Mutating a minibinder against a nucleotide-binding protein

The target was a nucleotide-binding protein from the Terrabacteria group.

Target sequence: MKAVVNATPLIALSLTGHLDVLSQLFAEVYVPQSVYEEVVTQGRDRPGSSRVKRVDWLKIQQTTLTSPMPALLMGLDVGEQDVILLGQEISADWLIIDERLGRRIAQAMGFRVKGTLGILLIAYQAGLLSQSDAIKAAETLTHSSVRLSSKLLEWFNQQLERE

Starting binder sequence: DEDDSGLSSAERRARFRRQLRSLLKAYKIARRAGDPSAREVYQRMVSLSDEYLASSGNNEDFKAIIRDVFDELDDDDDDDLADFFN

This is the structural model for those sequences.
């Protein structure tokens, strides 16, 4: 299975210490060149970016743009545009996007979409994370500068308690 | 300001916004039902959007319309939950 990952999930998973769950869940993990540069170069002084730079399993790839971009994508920032366009180019199974408009447009285009908390939940259900690891990850994200929905964080914690 | 149909640019904008909203509602219904017509509705949204942008030429206004239409029909919690189980 192939996944294309946006900047926020990369930073968020790195902050939790669980970035490597992506390589455990997916056979191939792609990041658009523009997204990688955003995280590693523009964010080099921020927590999380150094871990993204150090992993060796990320496939950094630039889209070839062989056809005009659909106008519907113009509402998204460049990183989100490139996640979707790269996903089309490589026939990705999953797009990993946290931003609400980006998730909506990707779903409308027929992609399967997960956010950071969705990845952590799948990792927990697959036994890649213990319950305590997943709880700590949610706590880390709640107190971080990464903007995730408080409703989704509450829902995530409830799923962990149902075990 | 007017096209061959006699509509002003403002009237064409309002028509596009209404048509896109209607298609997005139809898409969400078809998608929730697992109806394969959801793909056809998406393709109509793409065609409508490409045609409007080509005629208007105003990228920033177009981006604002797309953002507004998708945000207006947002039911985030249901979509996010479906993502966890699909």
């Amino acid at each position: 299975m192939k996944a294309v990952v946006n900047a926020t999930p990369l930073i968020a998973l790195s902050l939790t210490g669980h970035l490597d769950v992506l390589s455990q869940l997916f056979a191939e993990v792609y990041v658009p060149q523009s997204v990688y540069e955003e995280v590693v170069t523009q964010g080099r002084d921020r927590p999380g970016s150094s871990r993204v730079k150090r992993v060796d399993w990320l496939k950094i790839q630039q889209t070839t743009l062989t056809s005009p971009m659909p106008a519907l994508l113009m509402g998204l920032d460049v990183g989100e545009q490139d996640v979707i366009l790269l996903g089309q180019e490589i026939s990705a199974d999953w797009l990993i996007i946290d931003e609400r408009l980006g998730r909506r447009i990707a779903q409308a285009m027929g992609f399967r979409v997960k956010g950071t908390l969705g990845i952590l939940l799948i990792a927990y259900q697959a036994g890649l994370l213990s319950q305590s690891d997943a709880i700590k990850a949610a706590e880390t994200l709640t107190h971080s500068s990464v903007r995730l929905s408080s409703k989704l964080l509450e829902w995530f914690n409830q799923q962990l308690e149902r075990e | 300001d007017e096209d061959d149909s006699g509509l002003s640019s403002a009237e064409r904008r309002a028509r596009f916004r209404r048509q896109l909203r209607s298609l997005l509602k139809a898409y969400k219904i078809a998608r929730r039902a697992g109806d394969p017509s959801a793909r056809e509705v998406y393709q109509r949204m793409v065609s409508l959007s490409d045609e409007y942008l080509a005629s208007s030429g105003n990228n920033e206004d177009f981006k604002a319309i797309i953002r507004d239409v998708f945000d207006e029909l947002d039911d985030d919690d249901d979509d996010d939950l479906a993502d966890f189980f699909n």

Every structure described, and every gain, loss or tie in binding, was computed rather than measured.

Round 1. The predicted interaction between the target and the N86Q variant was essentially unaffected, and the starting binder remained the parent. The binder's terminal N86 had only grazed target K114. The variant could not be placed reliably, so the tie said little about glutamine here.

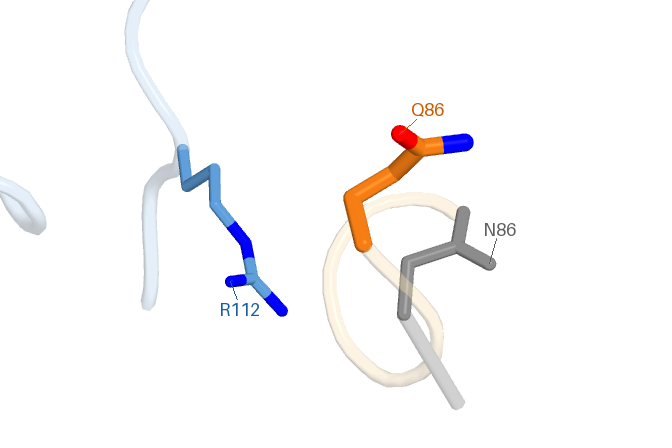
N86Q near target R112, with the old side chain gray, the new one orange and target residues blue. In every panel, a dashed line is a polar contact in that particular model; the text counts only contacts that most of the models share.

Round 2. F84Y seemed to enhance predicted affinity and became the parent. In the binder's fourth helix, F84 had rested against target L152. Tyrosine kept that contact, reached target R103, G115 and L117, and hydrogen-bonded to target D98 and the backbone of T116 and L117. The added hydroxyl probably satisfied polar groups beside an otherwise greasy site.

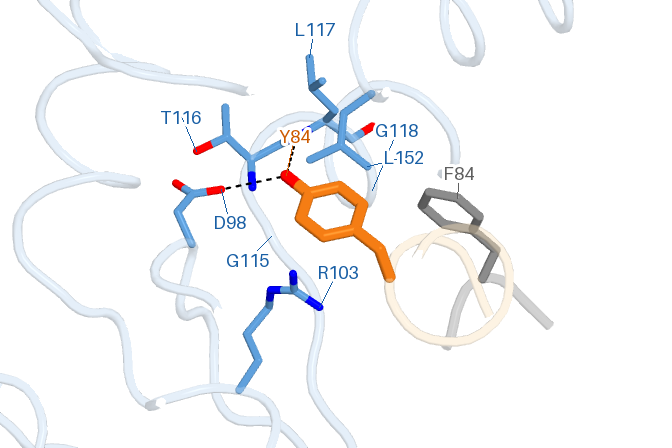
F84Y with target D98, R103, T116, L117 and L152, the old binder laid onto the new pose.

Round 3. The binder bearing K63R/D77E/D80Y was predicted to engage the target more tightly than the parent, and replaced it. In helix 3, K63 had only leaned on target M74, whereas arginine hydrogen-bonded to the backbone of target M74 and L76. In helix 4, E77 moved its salt bridge from target K151 to R100, and Y80 traded a bridge to target R103 for packing against R100 and L152. No single mutation could be credited.

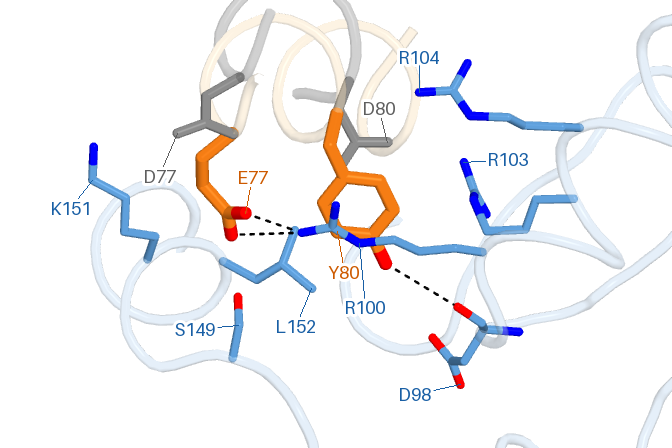
D80Y and D77E with target R100, R103, K151 and L152.

Round 4. The R39F/N59S/F62R variant showed far poorer predicted binding and was dropped. Binder R39 had been peripheral, but N59 and F62 had both covered target M74. No dependable complex emerged. A charge at the nonpolar contact made by position 62 was a plausible, unproven cause.

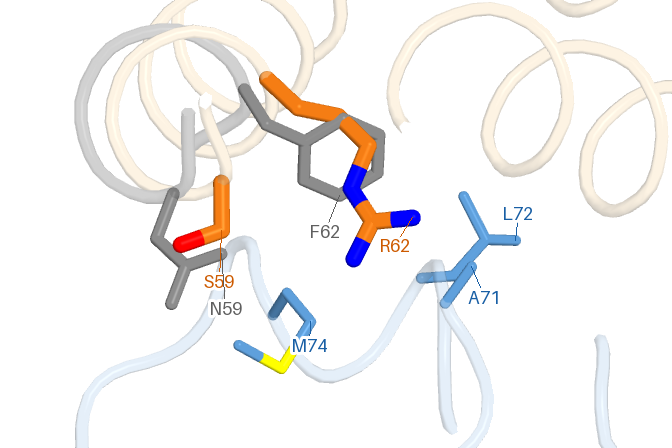
F62R and N59S with target A71, L72 and M74.

Round 5. Carrying R67N/Y84D, the binder underperformed the parent in predicted binding and was discarded. The shorter N67 lost a hydrogen bond to the backbone of target G75. D84 gave up all of tyrosine's contacts for a backbone hydrogen bond to target R112, and the binder shifted. New salt bridges to target R100 and R104 apparently did not compensate.

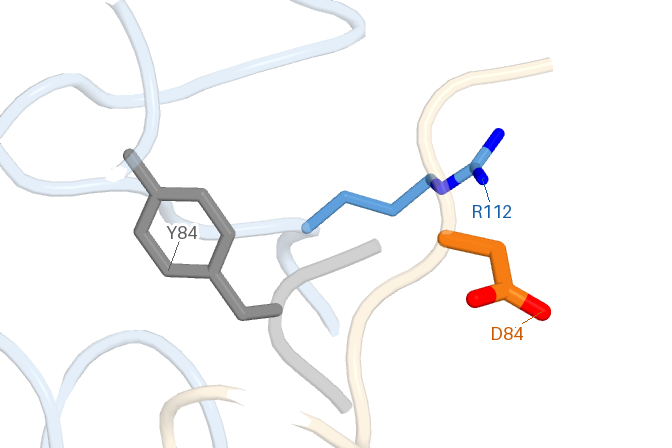
Y84D with target R112, the old binder laid onto the new pose.

Round 6. After D50Y/I66M, predicted affinity was lower, so the parent stayed. In helix 2, D50 had hydrogen-bonded to the backbone of target A71; tyrosine lay against A71 and bonded to target M69 instead. M66 moved from target G75 to L72. Binder S49, L53 and N59 each lost packing, suggesting that the new side chains unsettled their neighbors.

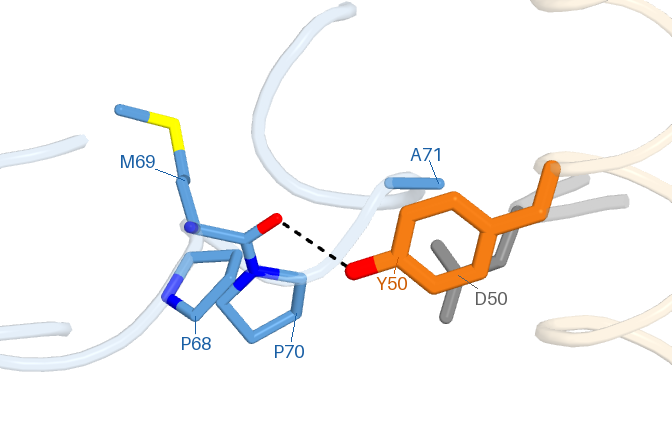
D50Y with target P68, M69, P70 and A71.

Round 7. The modelled interaction between the target and the N86S variant was about the same, and the parent was kept. Both residues hydrogen-bonded to target K114 through their own backbone, which probably explained why a smaller side chain mattered little.

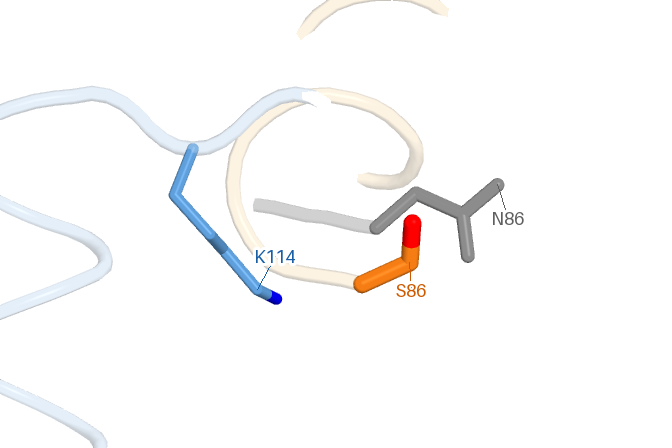
N86S with target K114.

Round 8. R63Y/Y80F seemed to diminish predicted affinity and was set aside. Y63 still covered target M74 and G75 and bonded to the M74 backbone, but lost arginine's hydrogen bond to target L76. F80 preserved the packing against target R100 and L152. The lost bond may have mattered, but neither mutation was tested alone.

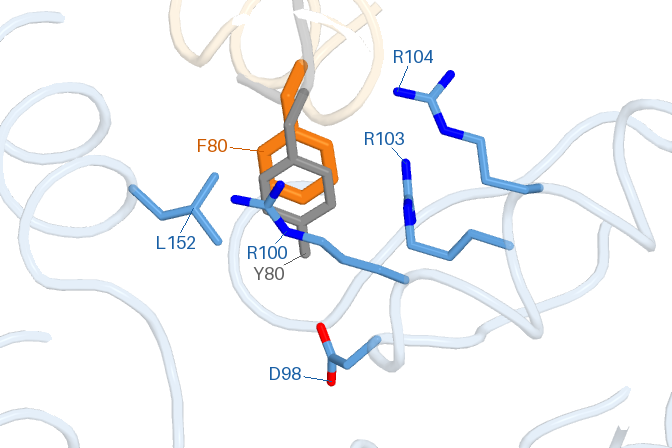
Y80F with target R100, R103 and L152.

Round 9. The binder bearing D50Q/R63L/I66T was predicted to engage the target far less tightly than the parent, which stayed. It had no trustworthy pose. All the replaced residues had contacted the target stretch from A71 to L76, and leucine could not supply arginine's side-chain hydrogen bonds, though the blame could not be divided.

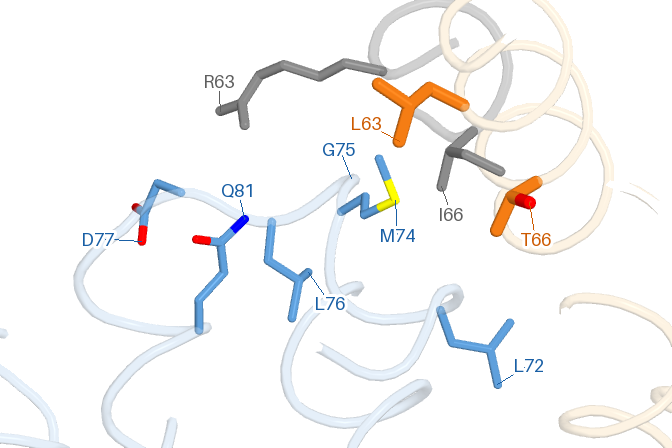
R63L and I66T with target L72, M74, G75 and L76.

Round 10. The L81W/N86Y variant showed poorer predicted binding and was not kept. W81 met the same target residues as leucine, K151, L152 and W155, while Y86 lost the backbone bond to target K114. Binder E77 lost its bridge to target R100, and Y84 its bond to target L117. The added bulk may have nudged helix 4 out of position.

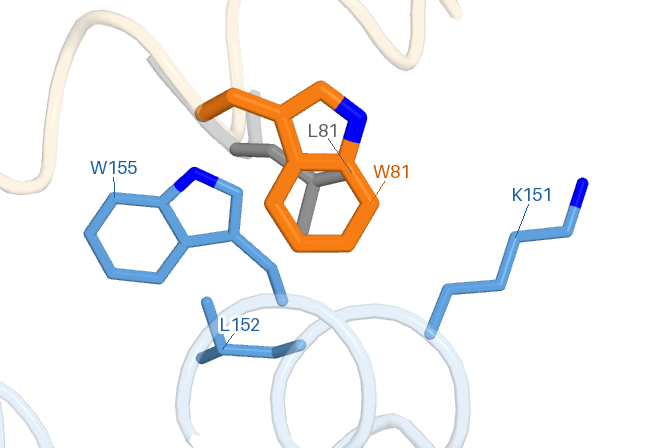
L81W with target K151, L152 and W155.

Round 11. With Y42F/R63K/Y80D, the binder roughly matched the parent in predicted binding and did not replace it. F42, in helix 2, kept tyrosine's contacts with target L72, A108 and M109. K63 lost the bonds to the target backbone, and D80 swapped ring packing for its earlier bridge to target R103. Either R63 and Y80 were dispensable or the changes offset one another.

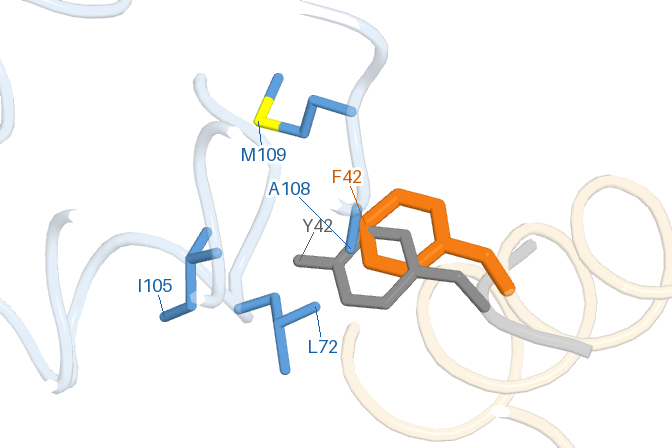
Y42F with target L72, I105, A108 and M109.

Round 12. After S49I/Y80D, predicted affinity was far lower, and the variant was dropped without a credible pose. The binder's small S49 had sat against target L72, and Y80 against target R100 and L152. Since Y80D had been tolerated in round 11, albeit with other partners, crowding by the branched isoleucine was the likelier cause.

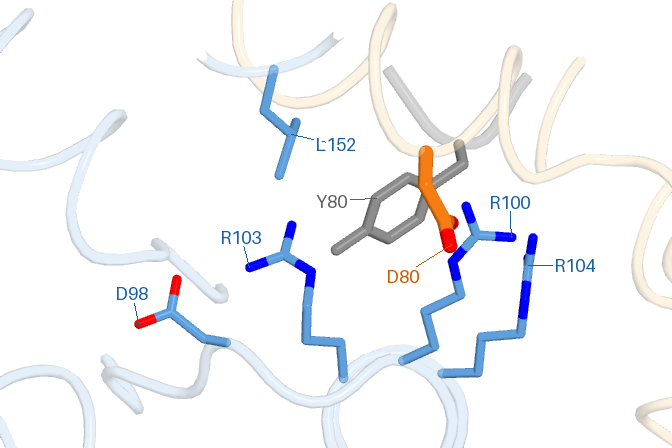
Y80D with target R100, R103 and L152, the variant laid onto the parent's pose.

Round 13. The predicted interaction between the target and the Y84M variant suffered, leaving the parent in place. Methionine touched target W155 and made a backbone bond to K114, but lost tyrosine's bonds to target D98, T116 and L117. Like round 2, this single mutation suggested that a hydrophobic side chain alone could not fully satisfy the site.

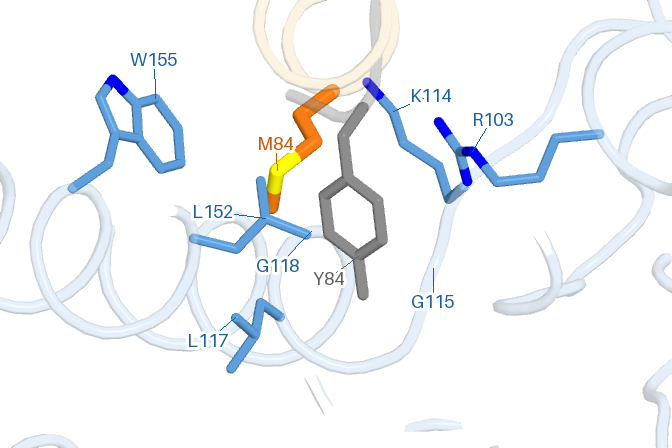
Y84M with target K114, L117, L152 and W155.

Round 14. S49M/Y80D seemed to diminish predicted affinity sharply and was discarded. Its placement was too uncertain for contacts to be read. A flexible side chain at binder position 49 fared as badly as the branched one, hinting at little room beside target L72, although Y80D accompanied both.

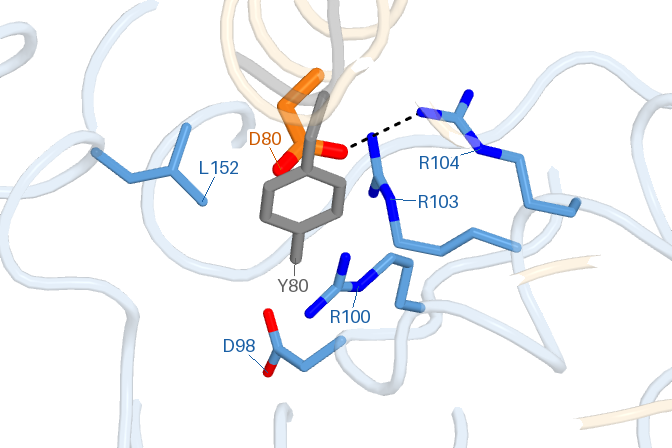
Y80D with target R100, R103 and L152.

Round 15. The binder bearing F85H was predicted to engage the target less tightly than the parent and was not retained. F85 had nestled among target L117, G118, L121, L152, W155 and F156, whereas histidine merely brushed W155. A smaller, polar ring apparently suited this hydrophobic pocket poorly.

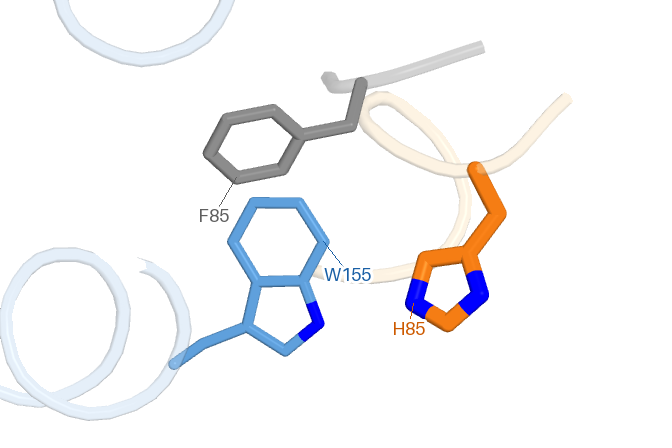
F85H with target W155, the old binder laid onto the new pose.

Round 16. The Y42F/A82R variant showed better predicted binding and became the parent. F42 again kept the contacts with target L72, A108 and M109, a nonpolar patch that seemed to need no hydroxyl. A82 had skimmed target W155, and arginine made no lasting contact. Binder R67 gained a salt bridge to target E99 while D83 lost one to R104, so the contacts did not clearly explain the gain.

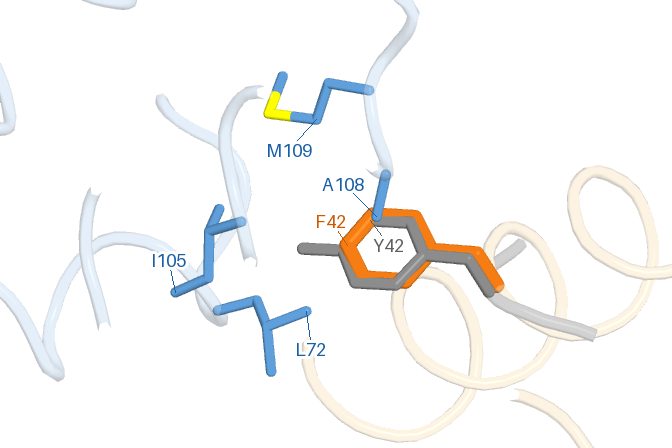
Y42F with target L72, I105, A108 and M109.

Round 17. Carrying R63W/D75Y/Y84K, the binder fell far short of the parent in predicted binding and was dropped. No reliable complex was obtained. The mutations removed the arginine that gripped the target backbone, the loop aspartate paired with target R104, and the tyrosine bonded to target D98; any of these losses could have contributed.

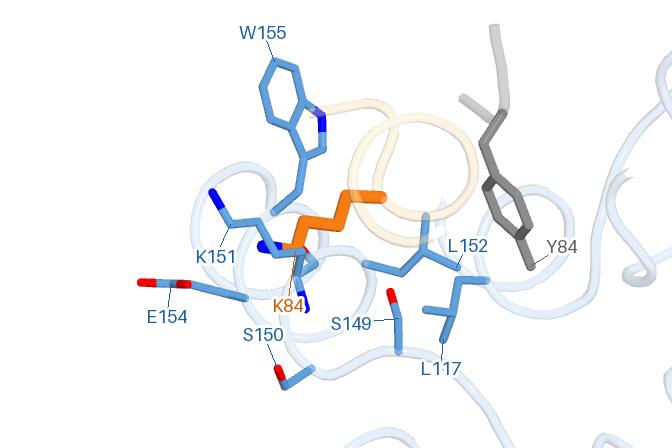
Y84K with target L117, K151, L152 and W155, the variant laid onto the parent's pose.

Round 18. After L53Y/F62V, predicted affinity was much higher, and the variant became the parent. Y53 in helix 2 kept leucine's contacts with target A71 and M74, while V62 in helix 3 kept M74 but released A71. Binder S49 now reached target A71, R63 bonded to the backbone of target G75, and F70 met target I105. Enlarging one side chain while shrinking the other may have seated both helices better, though neither change was isolated.

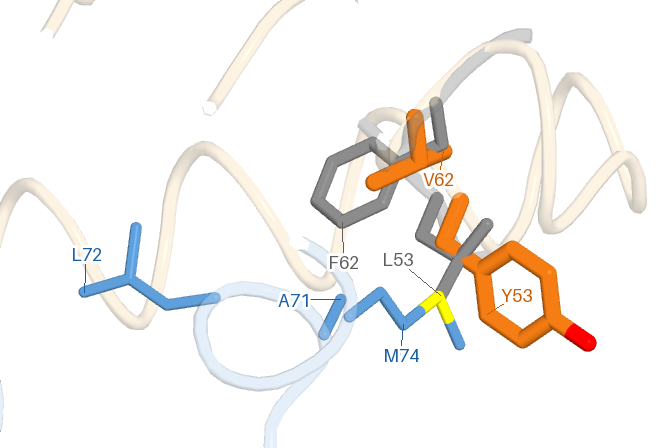
L53Y and F62V with target A71, L72 and M74.

That variant was the best overall, with a confidently modelled interface and far better predicted binding than the start. It carried Y42F/L53Y/F62V/K63R/D77E/D80Y/A82R/F84Y.

Final binder sequence: DEDDSGLSSAERRARFRRQLRSLLKAYKIARRAGDPSAREVFQRMVSLSDEYYASSGNNEDVRAIIRDVFDELDDDEDDYLRDYFN

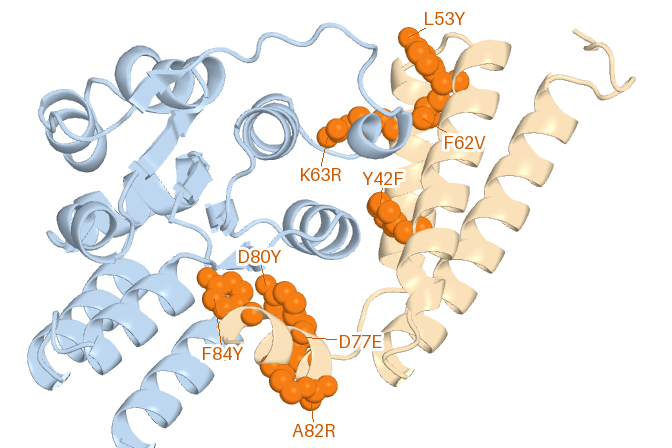
The final complex, target pale blue and binder pale orange, with side chains that differ from the start as orange spheres.

The predictions most clearly favored two aromatic anchors on the binder: tyrosine at 84, combining packing with hydrogen bonds to target D98 and nearby backbone, and phenylalanine at 85, filling the pocket by target L117 and W155. Evidence elsewhere came mostly from combined mutations. It favored Y53 with V62 over target M74, a small residue at 49, an aromatic ring at 42, and hydrogen-bond donors such as arginine at 63 and 67 facing the backbone around target G75. Acidic binder residues at 74 and 77 complemented the basic target patch of R100 and R104, while position 86 tolerated serine. The predictions argued against replacing Y84, making 85 polar and, less certainly, adding bulk at 49 or 81 or a charge at 62.